# A nanobody against a FeoC domain, one substitution at a time

On a helix of a cyanobacterial FeoC-domain protein, annotated as a helix-turn-helix transcriptional regulator, sits an arginine that was met by CDR1, CDR3 and the framework of a 115-residue nanobody all at once. That protein was the target, and that nanobody was the starting design. All structures and binding outcomes here were computed, not measured in a lab.

Target sequence: MVLQELQSYLRQHHHASLSQLEQDLHIDVDVLRGMLDRLVRKERIRKTVGKKCGSCHSCAPETIEFYEWTGSKEN

Starting binder: QVQLQESGGGLVQAGGSLRLSCAVSGILASLYYIYWYRQAPGKQRELVAIISLRDRTLYADSAKGRFTISRDNTKNTVYLQMDNLKPEDTAVYYCNADSSRAEYWGQGTQVTVSS

A model of the two together, with the target as the first chain:
Amino acid sequence: MVLQELQSYLRQHHHASLSQLEQDLHIDVDVLRGMLDRLVRKERIRKTVGKKCGSCHSCAPETIEFYEWTGSKEN
Amino acid sequence: QVQLQESGGGLVQAGGSLRLSCAVSGILASLYYIYWYRQAPGKQRELVAIISLRDRTLYADSAKGRFTISRDNTKNTVYLQMDNLKPEDTAVYYCNADSSRAEYWGQGTQVTVSS
């Protein structure tokens, strides 16, 4: 199941950028955002935006959007 | 006020085709991610297909190559074309509209595929 694969990836890796998820799962970033936003709303993951592009340079959004697993820590 | 109404289900022989429709009112379907799910008796609901705001798609492995999700924004309607149907595709099919703030479900349409 694609949604289960996404959750399993984040549970195993604890966090990932949107671009890492696209590259590793071969899922389009537009589709990924929808699935990830759903998981954030259900409180299974947390979204953060990185600060690495803090100066006057712009970054592609998918390289600074991070998601962190916040589900059961022992399971 | 917001309604998603599925139609187009029914009884079809294996190898046949059906096109499901999800008529959307109260919101613009183009502003939401649209999901098709299905649930067979005694099984958990499973994802079948997704269409993004930019019409990018994803399919469950069980649907790849046989099902096609599409959207007609002039009719505010989303479709699931199902070809080469198999008895294991028998389920109630639901459309779901989702955004970061809201989620809406249809009531479902029964698809029954006979051997």

Numbering runs sequentially along each chain, without an antibody scheme. The arginine, Arg38, formed a basic patch with the target's Arg41 and Lys42, beside Asp37 and Val40. The binder's CDR3 faced this patch, while CDR2 covered the target's acidic Asp28 and Asp30 and its hydrophobic Val2, Val31 and Met35.

## The aspartate pair and the basic helix

Round 1 changed the binder's arginine 56 to lysine. The arginine lay against the target's Asp28 and Asp30 and formed a salt bridge with Asp28. When lysine was introduced, predicted binding stayed about the same, and the starting design was retained. Lysine touched both aspartates without making the bridge, which suggests that a positive charge nearby was enough.

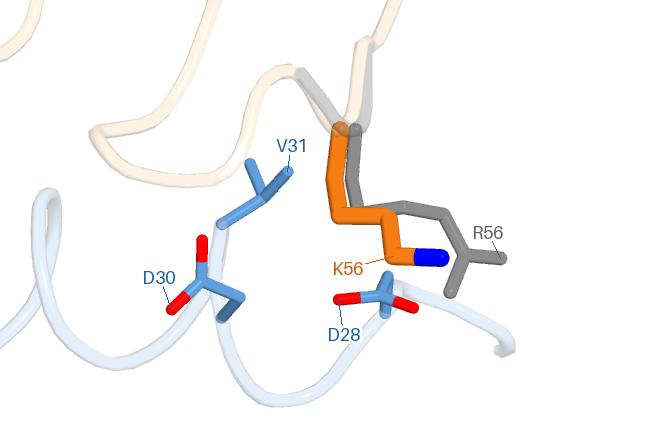
Binder arginine 56 (gray) to lysine (orange), with the target's Asp28, Asp30 and Val31 in blue. Each close-up shows one of several predicted models, with close polar atoms joined by dashes; the text goes by what most predictions agree on, which may be fewer bonds.

Round 2 changed serine 100 to isoleucine in CDR3, where the serine only grazed the target's Arg41. The substitution was a predicted improvement and was carried forward. Isoleucine settled against the target's Asp37 and Val40, probably burying surface that serine could not reach. The gain came even though binder Tyr33 lost its hydrogen bond to the backbone of target Asp30, and binder Arg54 lost its salt bridge to the same residue.

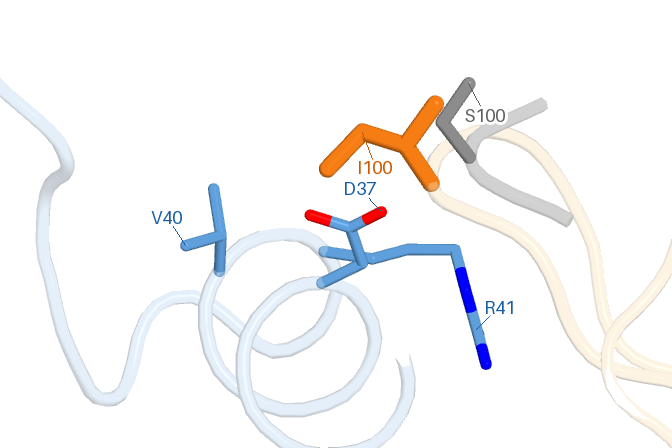
Serine 100 to isoleucine, beside target Asp37, Val40 and Arg41.

In round 3, the binder's arginine 54, still resting on target Asp30, became threonine. Expected affinity fell sharply, and the model could no longer place the binder with confidence. A short, neutral side chain may have lacked the reach and charge to suit the aspartate, though there were no reliable contacts to check.

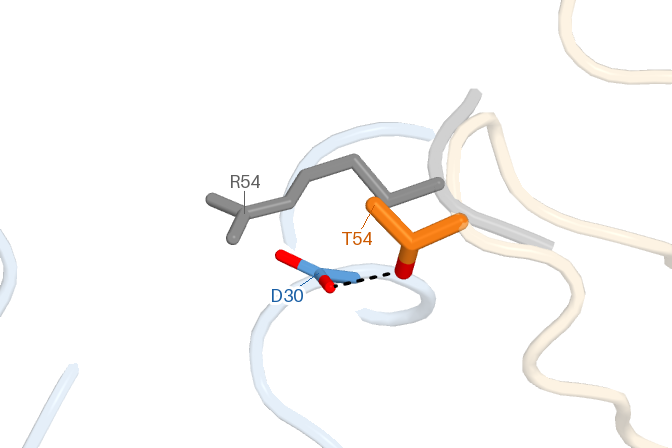
Arginine 54 to threonine, beside target Asp30.

Round 4 changed the binder's isoleucine 100 to tyrosine, replacing the side chain that covered target Asp37 and Val40. Once tyrosine was introduced, the modelled interaction weakened. The ring left that patch and merely brushed target Arg41, although the binder's Tyr33 hydrogen bond returned. Bulk alone was apparently no substitute for isoleucine's compact, branched shape.

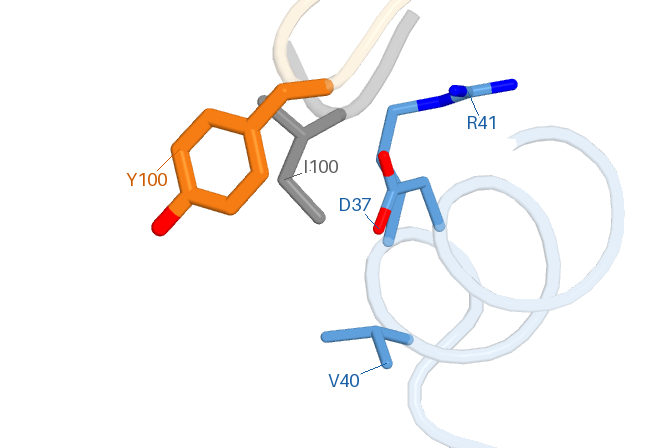
Isoleucine 100 to tyrosine, with target Asp37, Val40 and Arg41.

Round 5 took CDR3's asparagine 96 to tryptophan. In the best design so far, the asparagine made only glancing contact with target Arg38. Predicted affinity went down steeply, and no dependable binding arrangement emerged. The large indole may simply have had no room beside the arginine.

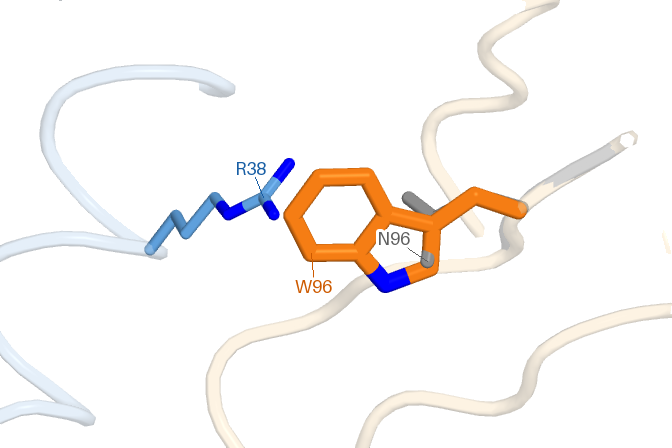
Asparagine 96 to tryptophan near target Arg38, with the variant laid onto the earlier design's pose.

## The hydrophobic patch and the charged surfaces around it

Round 6 changed leucine 58 to tyrosine in CDR2, where the leucine sat against target Val2 and Val31. With tyrosine in place, the binder was predicted to bind better, and Tyr58 joined Ile100 in the best design so far. The ring kept both valine contacts and also reached target Ile27. Broader coverage of this nonpolar surface was the likely benefit.

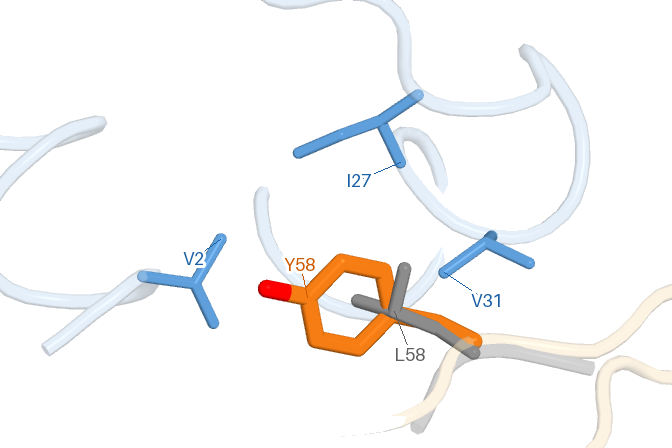
Leucine 58 to tyrosine, with target Val2, Ile27 and Val31.

Round 7 changed the binder's arginine 101, which only skimmed target Arg41, to threonine. Modelled binding stayed about level, and the substitution was not kept. Threonine was just as marginal a contact, so this position seemed to contribute little, even with a positive charge removed from beside the basic patch.

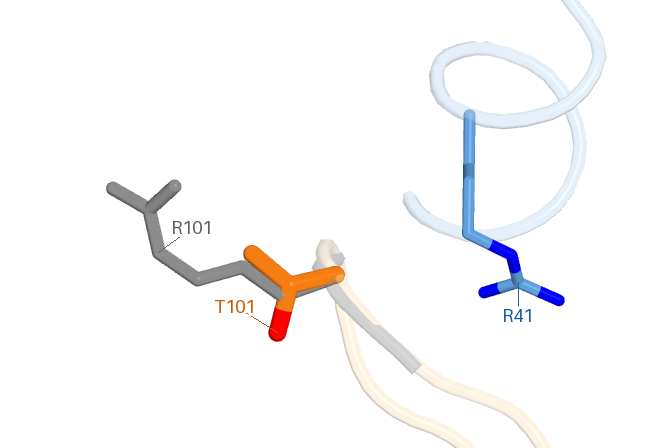
Arginine 101 to threonine, near target Arg41.

Round 8 changed the binder's arginine 56 to tyrosine. The arginine still touched target Asp28 and Asp30 and paired with the former. This was a setback for predicted binding. Tyrosine touched both aspartates but made no salt bridge, and farther away target Arg38 lost its packing with binder Tyr35 and its bridge to binder Asp98. Since lysine had given up the Asp28 bridge harmlessly, the likelier cause was the missing positive charge or those distant losses.

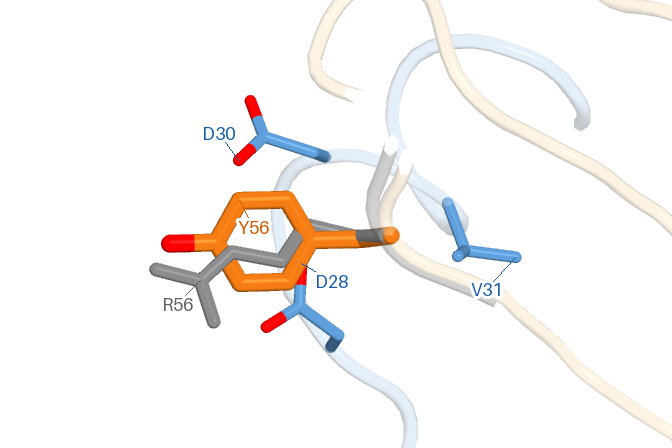
Arginine 56 to tyrosine, with target Asp28, Asp30 and Val31.

## Arg38 and its neighbors

Round 9 changed the binder's asparagine 96 to glutamate. At this stage the asparagine was hydrogen-bonded to target Arg38. Expected affinity increased, and Glu96 was carried forward with Tyr58 and Ile100. The hydrogen bond became a salt bridge, and a negative carboxylate probably made a better partner for the positive guanidinium group than a neutral amide had.

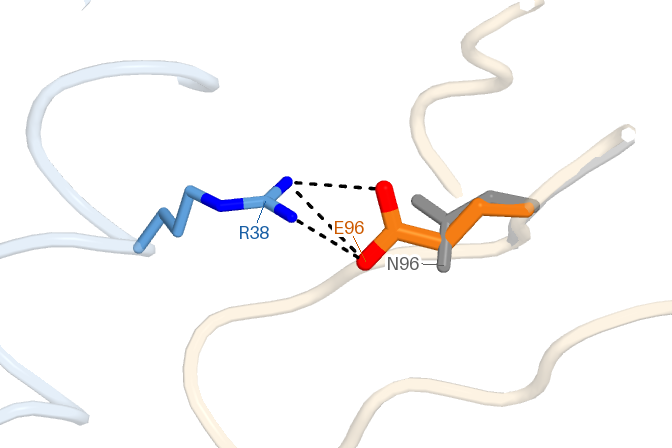
Asparagine 96 to glutamate, beside target Arg38.

Round 10 switched the binder's isoleucine 100, seated on target Asp37 and Val40, to lysine. Once it was introduced, the computed interaction weakened greatly. Lysine kept contact with Asp37 and made a backbone hydrogen bond to target Arg41, but let go of Val40. Elsewhere, binder Ser52 and Tyr58 came off target Val31, and binder Glu103 stopped packing against Arg41. New hydrogen bonds to target Asp30 and a salt bridge from Glu103 to target Arg38 apparently could not repay the lost packing.

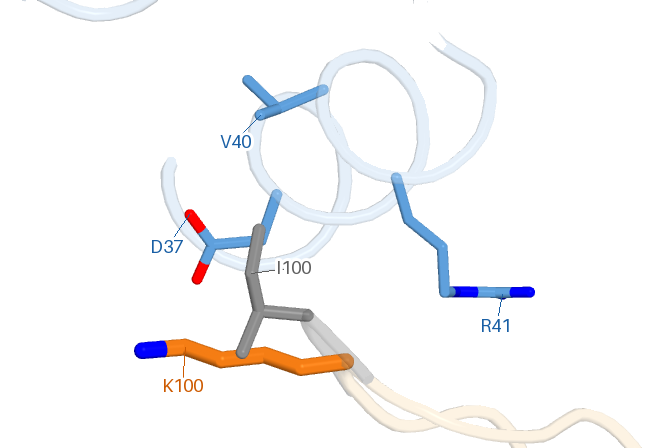
Isoleucine 100 to lysine, with target Asp37, Val40 and Arg41.

Round 11 changed tyrosine 35 to valine in CDR1. The tyrosine lay in light contact with target Gly34, Met35 and Arg38. Predicted affinity dropped a long way, and the binder's placement became uncertain. Such faint contacts did not explain so large an effect. Perhaps the ring supported neighboring binder side chains in a way valine could not.

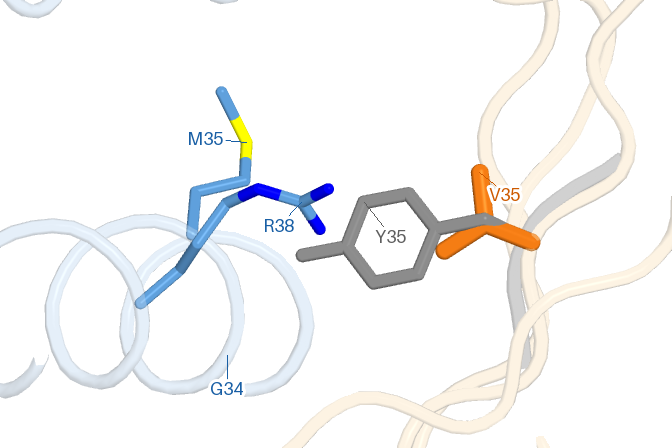
Tyrosine 35 to valine near target Gly34, Met35 and Arg38, with the variant laid onto the earlier design's pose.

## The surface around Val31

Round 12 changed the binder's tyrosine 58 to phenylalanine, removing the hydroxyl from the ring that covered target Val2, Ile27 and Val31. With phenylalanine in place, the binder was predicted to bind about equally well, and tyrosine stayed. The same target residues remained covered, suggesting that the ring, rather than its hydroxyl, accounted for the advantage over leucine.

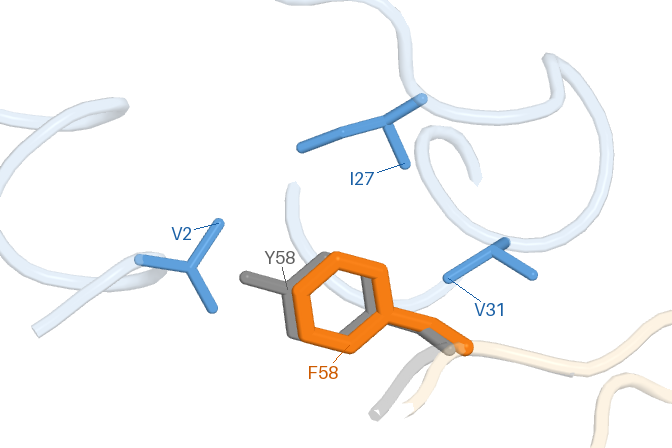
Tyrosine 58 to phenylalanine, with target Val2, Ile27 and Val31.

Round 13 changed CDR2's serine 52, which nestled against target Asp30 and Val31, to glycine. Computed binding remained much the same, so serine was retained. Glycine hardly reached Asp30, but binder Leu53 and Arg54 gained backbone hydrogen bonds to it, and binder Tyr33 came to rest on target Arg33. These adjustments may have offset the missing side chain.

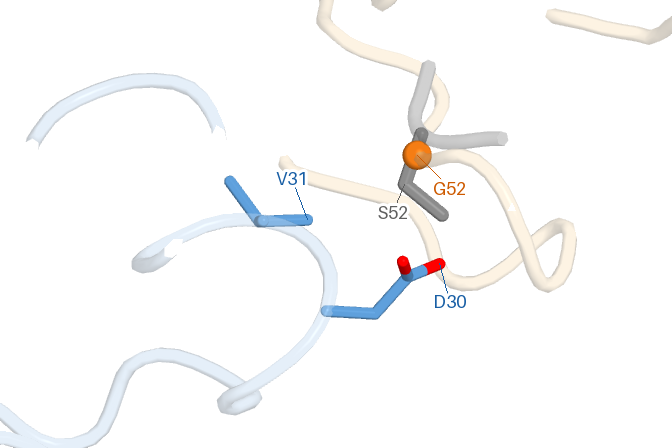
Serine 52 to glycine, beside target Asp30 and Val31.

## CDR3 along the basic helix

Round 14 changed the binder's isoleucine 100 to asparagine, putting a polar group of similar size where isoleucine met target Asp37 and Val40. The substitution was a major setback for predicted binding. Asparagine only brushed Asp37 and Arg41. The binder regained the Tyr33 hydrogen bond, but lost Asp98's bridge to target Arg38 and Glu103's packing against Arg41. Nonpolar character at this position seemed to help seat the surrounding loop.

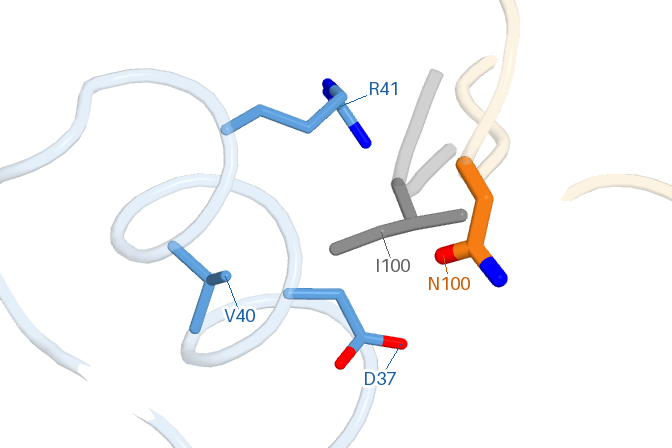
Isoleucine 100 to asparagine, with target Asp37, Val40 and Arg41.

Round 15 changed the binder's glutamate 96 to lysine, reversing the charge that paired with target Arg38. Expected affinity decreased drastically. The binder adopted a different pose, in which lysine found no consistent partner on the target. Repulsion from Arg38 was the likely cause, in keeping with the predicted preference for glutamate over neutral asparagine.

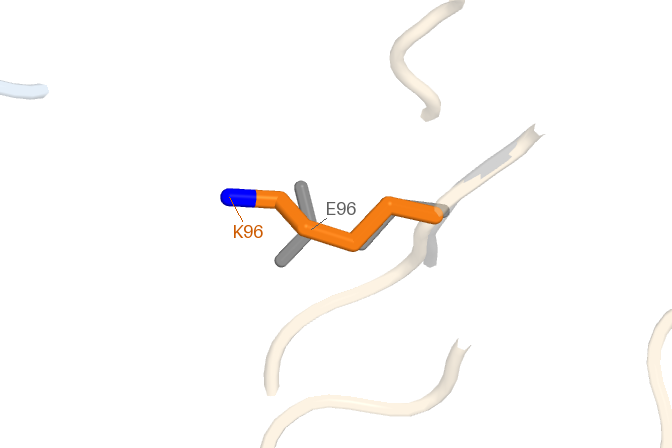
Glutamate 96 to lysine, with the old binder laid onto the new pose.

Round 16 changed the binder's glutamate 103 to tyrosine. The glutamate lay along target Arg41 and formed salt bridges with it and with Lys42. Once tyrosine took its place, the modelled interaction became far weaker. The ring scarcely met Arg41, and both bridges were gone, though the binder's Tyr33 hydrogen bond reappeared. This end of the basic patch probably needed a negative partner too.

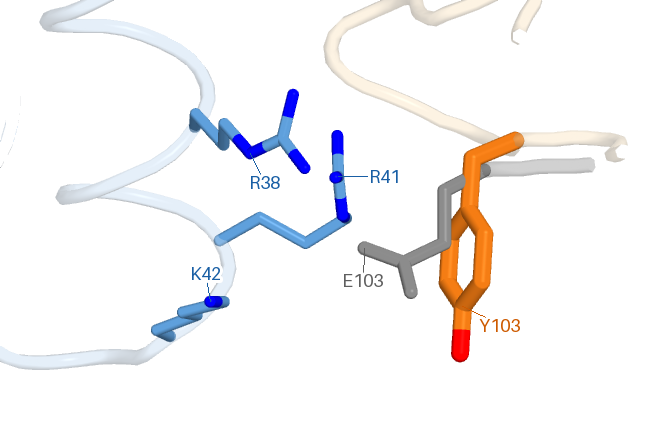
Glutamate 103 to tyrosine, with target Arg38, Arg41 and Lys42.

Round 17 changed the binder's isoleucine 100 to serine, restoring the starting residue where isoleucine touched target Asp37 and Val40. Predicted affinity went down by a wide margin. Serine again only grazed target Arg41, and binder Glu103 lost its packing there, while the Tyr33 hydrogen bond came back. Like every other replacement for this isoleucine, serine failed to reach Val40, which pointed to that contact as the important one.

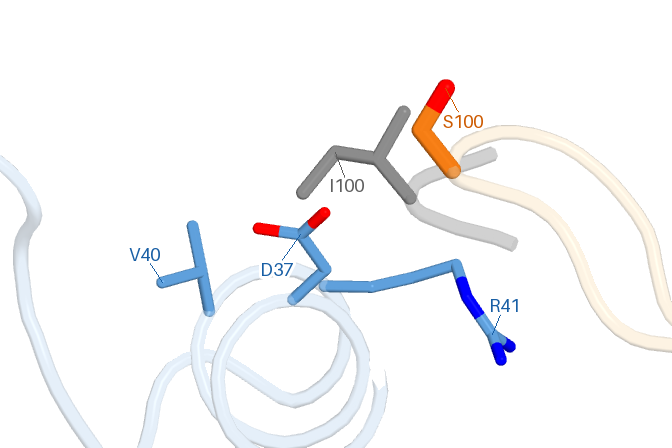
Isoleucine 100 to serine, with target Asp37, Val40 and Arg41.

## The CDR1 and CDR2 face

Round 18 changed the binder's tyrosine 35 to asparagine, at the position loosely touching target Gly34, Met35 and Arg38. With asparagine in place, the binder was predicted to bind much worse, and the model found no convincing way to dock it. The contacts again offered little explanation. Smaller polar and nonpolar residues had now both fared badly, consistent with a structural role for the ring.

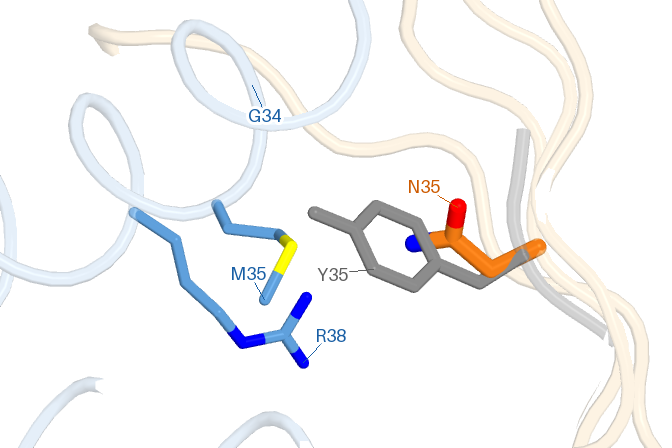
Tyrosine 35 to asparagine near target Gly34, Met35 and Arg38, with the variant laid onto the earlier design's pose.

Round 19 changed the binder's arginine 54 to proline. In the best design so far, the arginine rested on target Asp30 and had recovered its salt bridge there. When proline was introduced, predicted binding weakened severely, leaving no trustworthy pose. Proline may have distorted CDR2, but threonine had also done poorly, so losing the long, positive side chain was the simplest shared explanation.

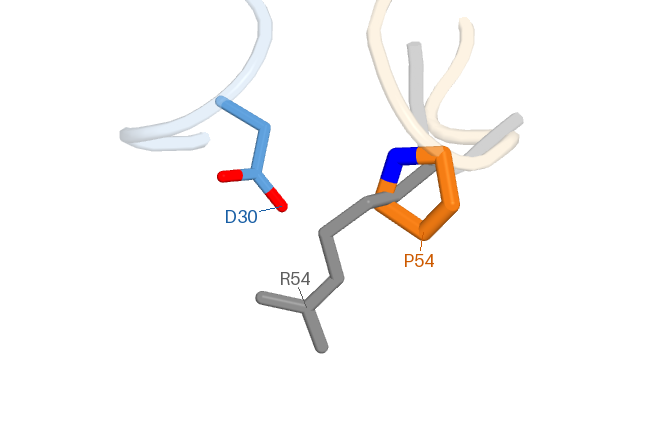
Arginine 54 to proline near target Asp30, with the variant laid onto the earlier design's pose.

## The whole interface

The best design overall came from round 9 and combined leucine 58 to tyrosine, asparagine 96 to glutamate and serine 100 to isoleucine. Its predicted binding was far better than that of the starting design, although confidence in the modelled interface was only moderate.

Final binder: QVQLQESGGGLVQAGGSLRLSCAVSGILASLYYIYWYRQAPGKQRELVAIISLRDRTYYADSAKGRFTISRDNTKNTVYLQMDNLKPEDTAVYYCEADSIRAEYWGQGTQVTVSS

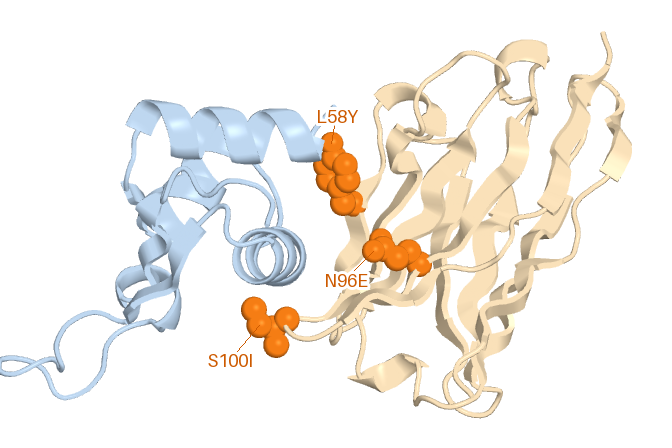
The whole final complex, with the target pale blue, the binder pale orange and the side chains that differ from the start as orange spheres.

The predictions favored a binder that answered each charged patch with the opposite charge. Facing the target's Arg38, Arg41 and Lys42, that meant glutamates at binder positions 96 and 103, alongside Asp98, which made salt bridges but was never varied. Facing the target's Asp28 and Asp30, it meant arginine at 54 and either arginine or lysine at 56.

They also favored well-fitted packing: a tyrosine or phenylalanine ring at binder position 58 over target Val2, Ile27 and Val31, and isoleucine at 100 against target Asp37 and Val40. Binder Tyr35 was worth keeping despite its light contacts, while positions 52 and 101 each tolerated the substitution tried.

By the same predictions, the things to avoid were a bulky aromatic or a positive charge at 96, a smaller residue at 35, loss of charge at 54, 56 or 103, and any trade of Ile100's nonpolar fit for extra polar contacts.